Interviewer: The target is a nucleotidyltransferase, or possibly one domain of it: MTITPEAPTLNAPVDVRFTKAGTPLAVRYDGRIWAVTEEPVHWFTRDSWWETRRSVPVGVGNVVDIEHWRVQVRLGGSESQLRTFELRREPLAEQWVLEAITDS

The starting minibinder is: EEEEEEEEEEEEEEEKTEFILEITEFIEEYIRNYERRRRRRGLSEESWRRIKRSLREVLWRGLENDDDPESIKEEIAKELKRFQ

Predicted starting complex, target first:
């Protein structure tokens, strides 16, 4: 209800299905499939590994950056609840992680 | 022309989103009804867990493979017959 800075940090593994345009369409979390119903927000942050180092080829931002999506999702059913999922993927990782869930 | 293509892609994505909501509603309702029936009939909890996992997996695989909605519905129907 109020802004809560204590939104739990889950760091739970999830699977994400993307559209042909590269945006999230569905998320599988805890065995359930959530539909992405609004325009997702996409951004990158720098990995701390990148900050401590080293020659990395120019133009490899998505190789060394943490990829983030914020998606609004609903579960199918008569009492569909709109939730916001914070998704994160470490550089070069294939596994998406659900960082946090908040109420929309 | 480009404006038309963009509108068609947005409509297609909205249709896929609606399909996902509808099909998950169907699957989850089926699972809930199966759980109630299982309790009444004394069937094992294991059969319910198997059906739940299988239906959700069939749906996810269809989405992951970008199968069209009718193909996904057919695979779900096949899976439902296996548990009858």

Designer: All structures and changes in binding here are computed predictions, unconfirmed by measurement.

Interviewer: What does phenylalanine do in place of the binder's Leu21?

Designer: That first-helix leucine rests against the target's Ala35, Thr37 and Arg74. The mutation is expected to reduce affinity sharply. The ring keeps those neighbors, but the binder's Thr24 loses its target contacts, so the extra bulk probably displaces the helix.

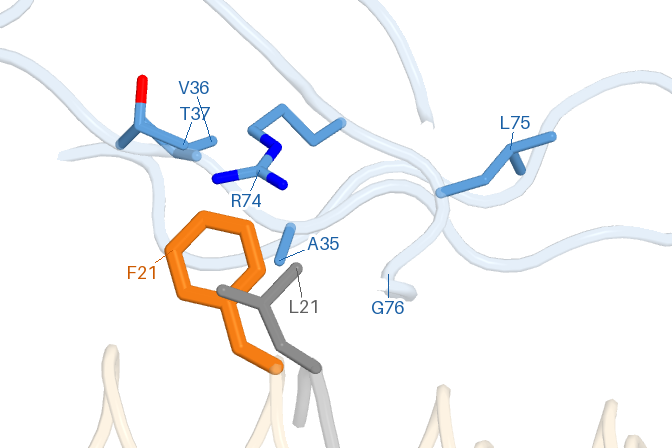
Phenylalanine in place of Leu21 near target Ala35, Thr37 and Arg74, with the old side chain gray, the new one orange and target residues blue. Only one of the repeated predictions is pictured each time, with dashes for its possible hydrogen bonds; the description keeps to bonds found in a majority of the models.

Interviewer: And valine in place of Glu57, on the second helix?

Designer: Glu57 forms a salt bridge with the target's Arg28. The design scores far below the parent, and its placement on the target becomes uncertain. Valine removes the charge and branches near the backbone, which helices tolerate poorly; either could matter.

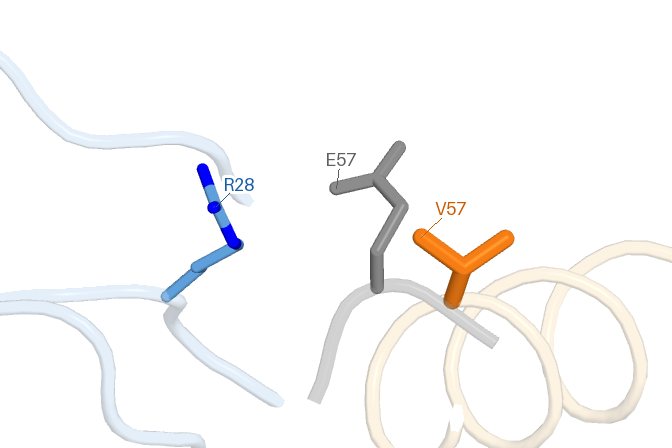
Valine in place of Glu57, with target Arg28.

Interviewer: What about alanine in place of the binder's Glu28?

Designer: This first-helix glutamate only grazes the target's Arg32. The mutation is computed to be unfavorable. Alanine brushes target Gly76, while binder Thr24 loses target Ile33 and binder Asp66 loses target Arg17. An acid near Arg32 may help position the binder.

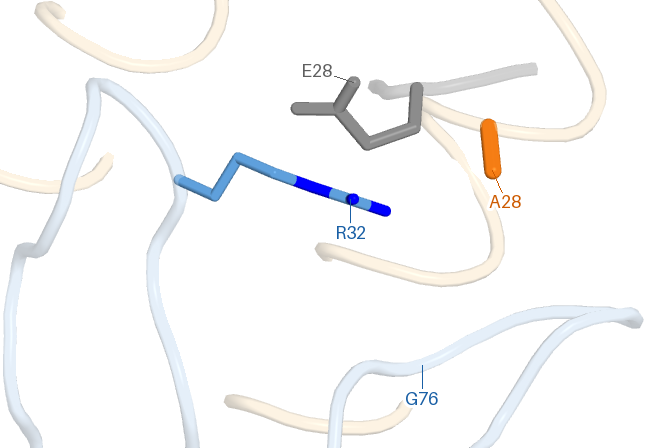
Alanine in place of Glu28, with target Arg32 and Gly76.

Interviewer: How does histidine in place of Glu13 fare?

Designer: Glu13, on the first helix, lies against Thr19 in a target loop. This design ranks higher and becomes the parent. Histidine keeps Thr19 and also reaches the target's Leu25, whose nonpolar surface probably suits a ring better than a carboxylate.

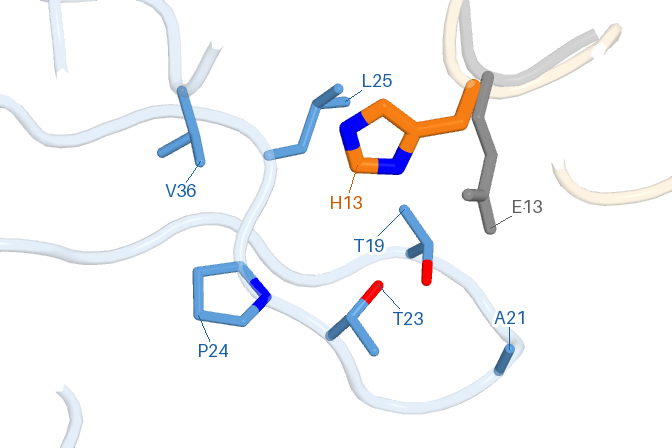
Histidine in place of Glu13, with target Thr19, Pro24 and Leu25.

Interviewer: And asparagine in place of the binder's Thr24?

Designer: This first-helix threonine contacts the target's Ile33 and hydrogen-bonds to its Gly76 backbone. The mutation is expected to enhance affinity, so it joins His13 in the parent. Asparagine hydrogen-bonds to the backbones of target Ile33 and Leu75, and its amide, both donor and acceptor, likely ties them together.

Elsewhere, binder His13 gains a hydrogen bond to the target's Pro24 backbone, and binder Leu21 reaches target Gly76. The binder's Glu25 draws back from target Gly76 and Gly77, and its Asp66 loses the salt bridge to Arg17.

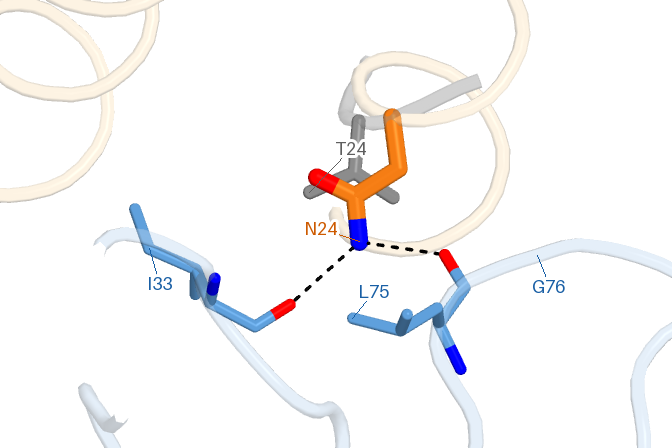
Asparagine in place of Thr24, with target Ile33, Leu75 and Gly76.

Interviewer: What happens with isoleucine in place of Leu59?

Designer: Leu59, on the second helix, leans on the target's Ile33. The design ranks far worse than the parent. Isoleucine still meets Ile33, but His13's hydrogen bond disappears, as does a salt bridge the parent makes between binder Glu28 and target Arg32. Branching closer to the backbone may upset how the helices sit.

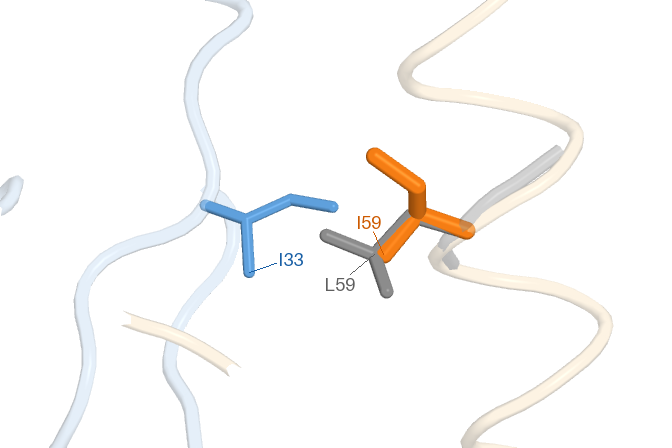
Isoleucine in place of Leu59, with target Ile33.

Interviewer: How about aspartate in place of Glu57?

Designer: The parent's glutamate pairs with the target's Arg28. The design scores level with the parent, which stays. Aspartate keeps the salt bridge, so a shorter reach apparently suffices.

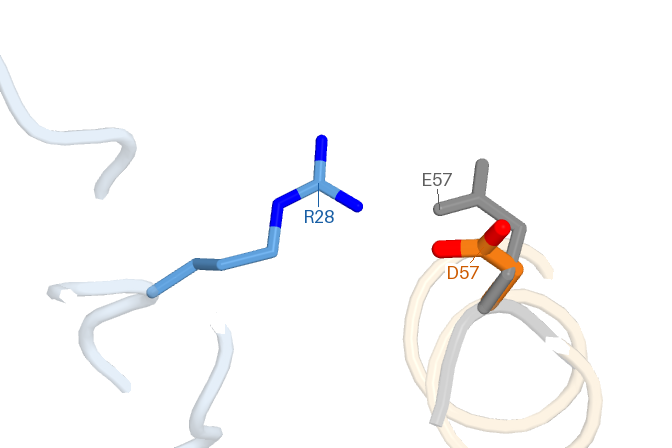
Aspartate in place of Glu57, with target Arg28.

Interviewer: And tyrosine in place of Arg56?

Designer: This second-helix arginine lies against the target's Arg32, positive beside positive. The mutation is computed to be unfavorable. Tyrosine contacts target Arg32 and Ile33, but binder Lys52 now sits near Arg32, and His13 loses its hydrogen bond. One repulsion may simply replace another.

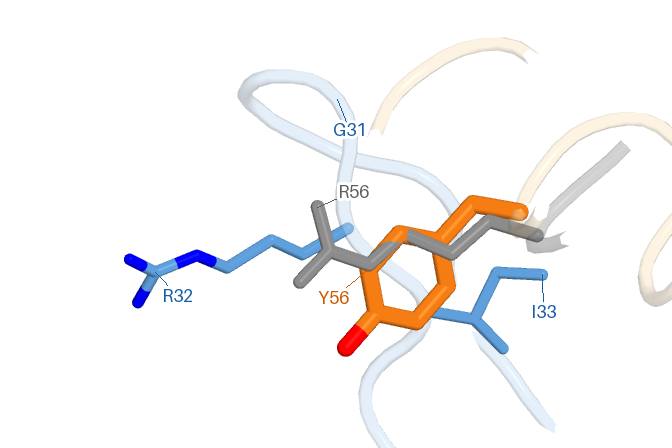
Tyrosine in place of Arg56, with target Arg32 and Ile33.

Interviewer: What does asparagine in place of Glu2 do?

Designer: Glu2, at the start of the first helix, has no lasting contact with the target. Predicted affinity is essentially unchanged, and the parent stays. Asparagine is likewise out of reach.

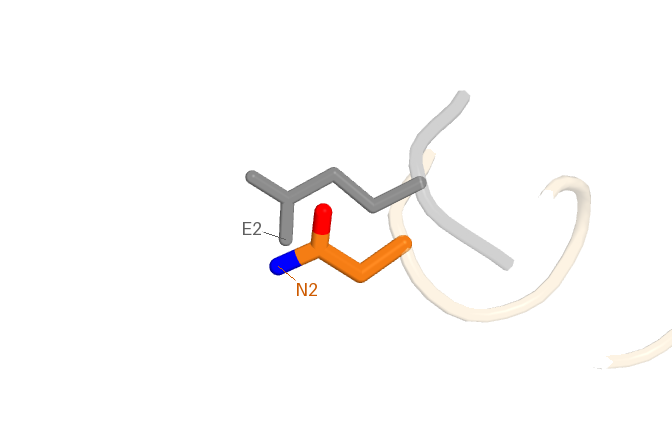
Asparagine in place of Glu2, with no target residue close enough to draw.

Interviewer: And arginine in place of Glu12?

Designer: Glu12, further along that helix, also has no regular partner on the target. The design ranks alongside the parent and isn't kept. Arginine finds no partner either, which probably explains why reversing the charge matters so little.

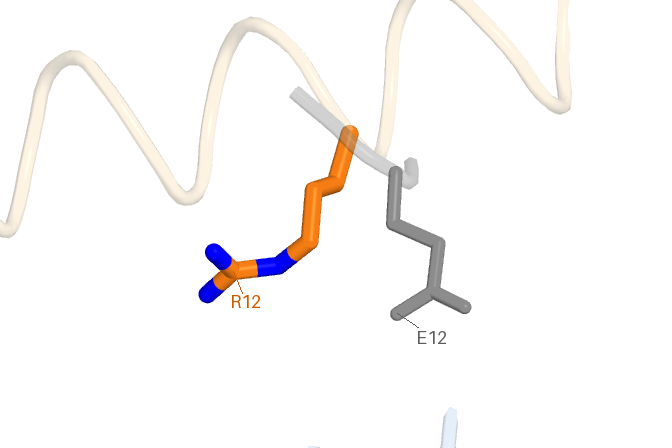
Arginine in place of Glu12, with no target residue close enough to draw.

Interviewer: What about tryptophan in place of the binder's Glu28?

Designer: In this parent, Glu28 makes the salt bridge to target Arg32. The design scores below the parent. Tryptophan finds no stable hold, although binder Glu25 settles against target Gly77. Together with the alanine result, this suggests the acid itself is useful.

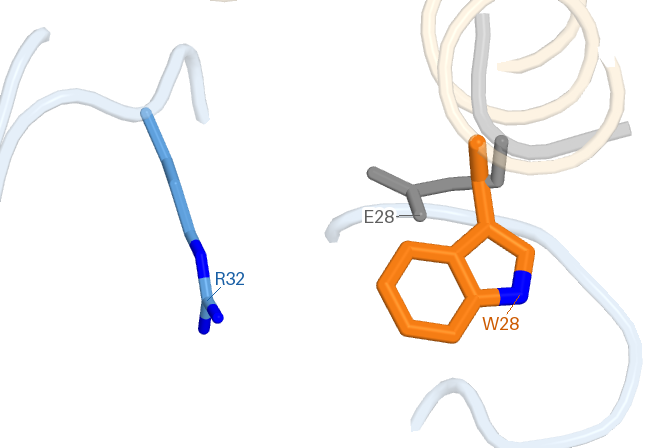
Tryptophan in place of Glu28, with target Arg32.

Interviewer: How does methionine in place of Glu57 compare?

Designer: It replaces the acid paired with target Arg28. The mutation is computed to be neutral, so the parent stands. Methionine only skims Arg28, and His13's hydrogen bond goes too. The salt bridge therefore looks dispensable, and valine's problem is more likely its branched shape.

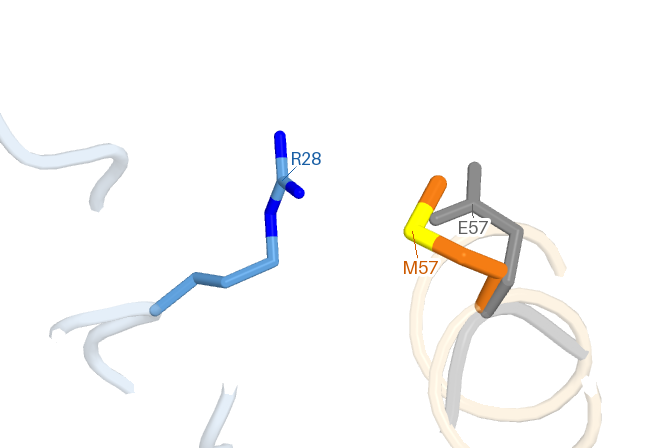
Methionine in place of Glu57, with target Arg28.

Interviewer: And arginine in place of Lys81?

Designer: Lys81 is on the third helix and makes no sustained target contact. The design scores about the same and is set aside. Arginine preserves the charge and also stays clear of the target.

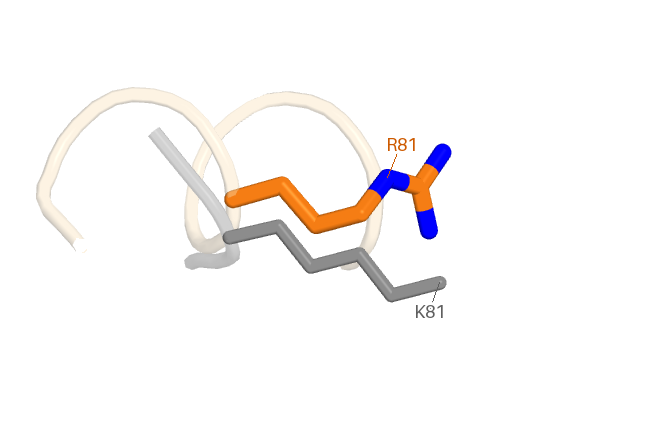
Arginine in place of Lys81, with no target residue close enough to draw.

Interviewer: What happens with lysine in place of the binder's Asn24?

Designer: Asn24 links the backbones of target Ile33 and Leu75. The mutation is expected to reduce affinity greatly, and no reliable binding arrangement emerges. Lysine is long, charged and unable to accept hydrogen bonds, so it probably cannot fit where the compact amide does.

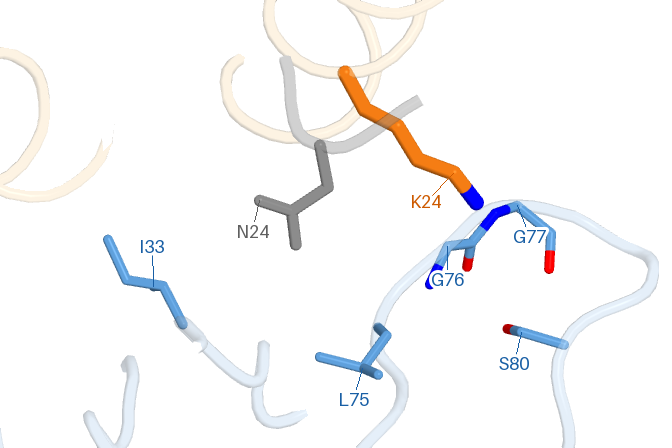
Lysine in place of Asn24, laid onto the parent's pose, with target Ile33, Leu75 and Gly76.

Interviewer: And lysine in place of Glu25?

Designer: Glu25, on the first helix, makes only glancing contact with target Gly77. The design ranks about even, leaving the parent in place. Lysine has no persistent contact, and His13's hydrogen bond drops out. The position seems peripheral.

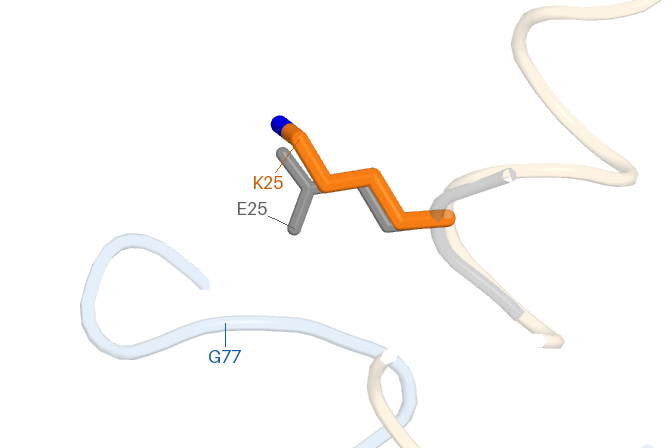
Lysine in place of Glu25, with target Gly77.

Interviewer: What about phenylalanine in place of Glu9?

Designer: This first-helix glutamate just brushes the target's Ala21. Predicted affinity hardly moves, and the mutation isn't kept. The ring rests on Ala21 while His13 loses its hydrogen bond; the contacts don't show whether these offset each other or both matter little.

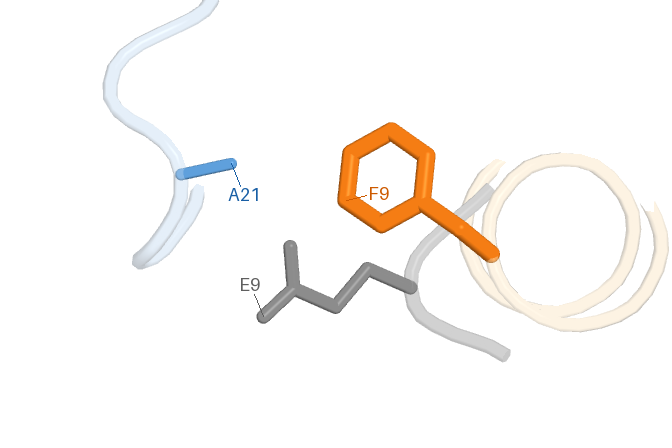
Phenylalanine in place of Glu9, with target Ala21.

Interviewer: Which design is best overall?

Designer: The one with histidine in place of Glu13 and asparagine in place of Thr24. It ranks better than the start, with a confidently predicted interface.

Its sequence is: EEEEEEEEEEEEHEEKTEFILEINEFIEEYIRNYERRRRRRGLSEESWRRIKRSLREVLWRGLENDDDPESIKEEIAKELKRFQ

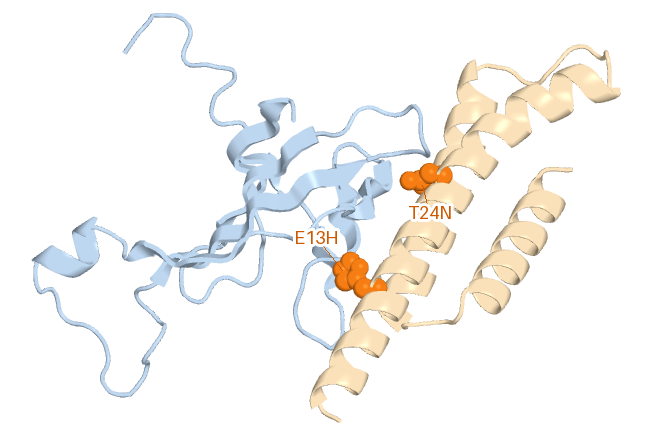
The final complex, with the target pale blue, the binder pale orange and side chains that differ from the start as orange spheres.

Interviewer: What does this target want from a binder?

Designer: On the binder's first helix, the predictions favor histidine at 13, against target Thr19 and Leu25, and asparagine at 24, bridging the backbones of Ile33 and Leu75. They prefer leucine at 21, beside Ala35 and Arg74, and glutamate at 28, facing Arg32. The binder's Lys16, Thr17 and Ile20 also contribute contacts, though they remain untested.

On the second helix, they favor leucine at 59, against target Ile33, and arginine over tyrosine at 56. Position 57 accepts glutamate, aspartate or methionine. The binder's Trp60, also untested, spreads its large ring across the target's strands, from Asp15 to Arg17 and Ala26 to Arg28, and onto Ile33.

The predictions argue against phenylalanine at 21, lysine at 24, losing the acid at 28, and branching near the backbone at 57 or 59. The mutations at peripheral or distant positions 2, 9, 12, 25 and 81 make little predicted difference.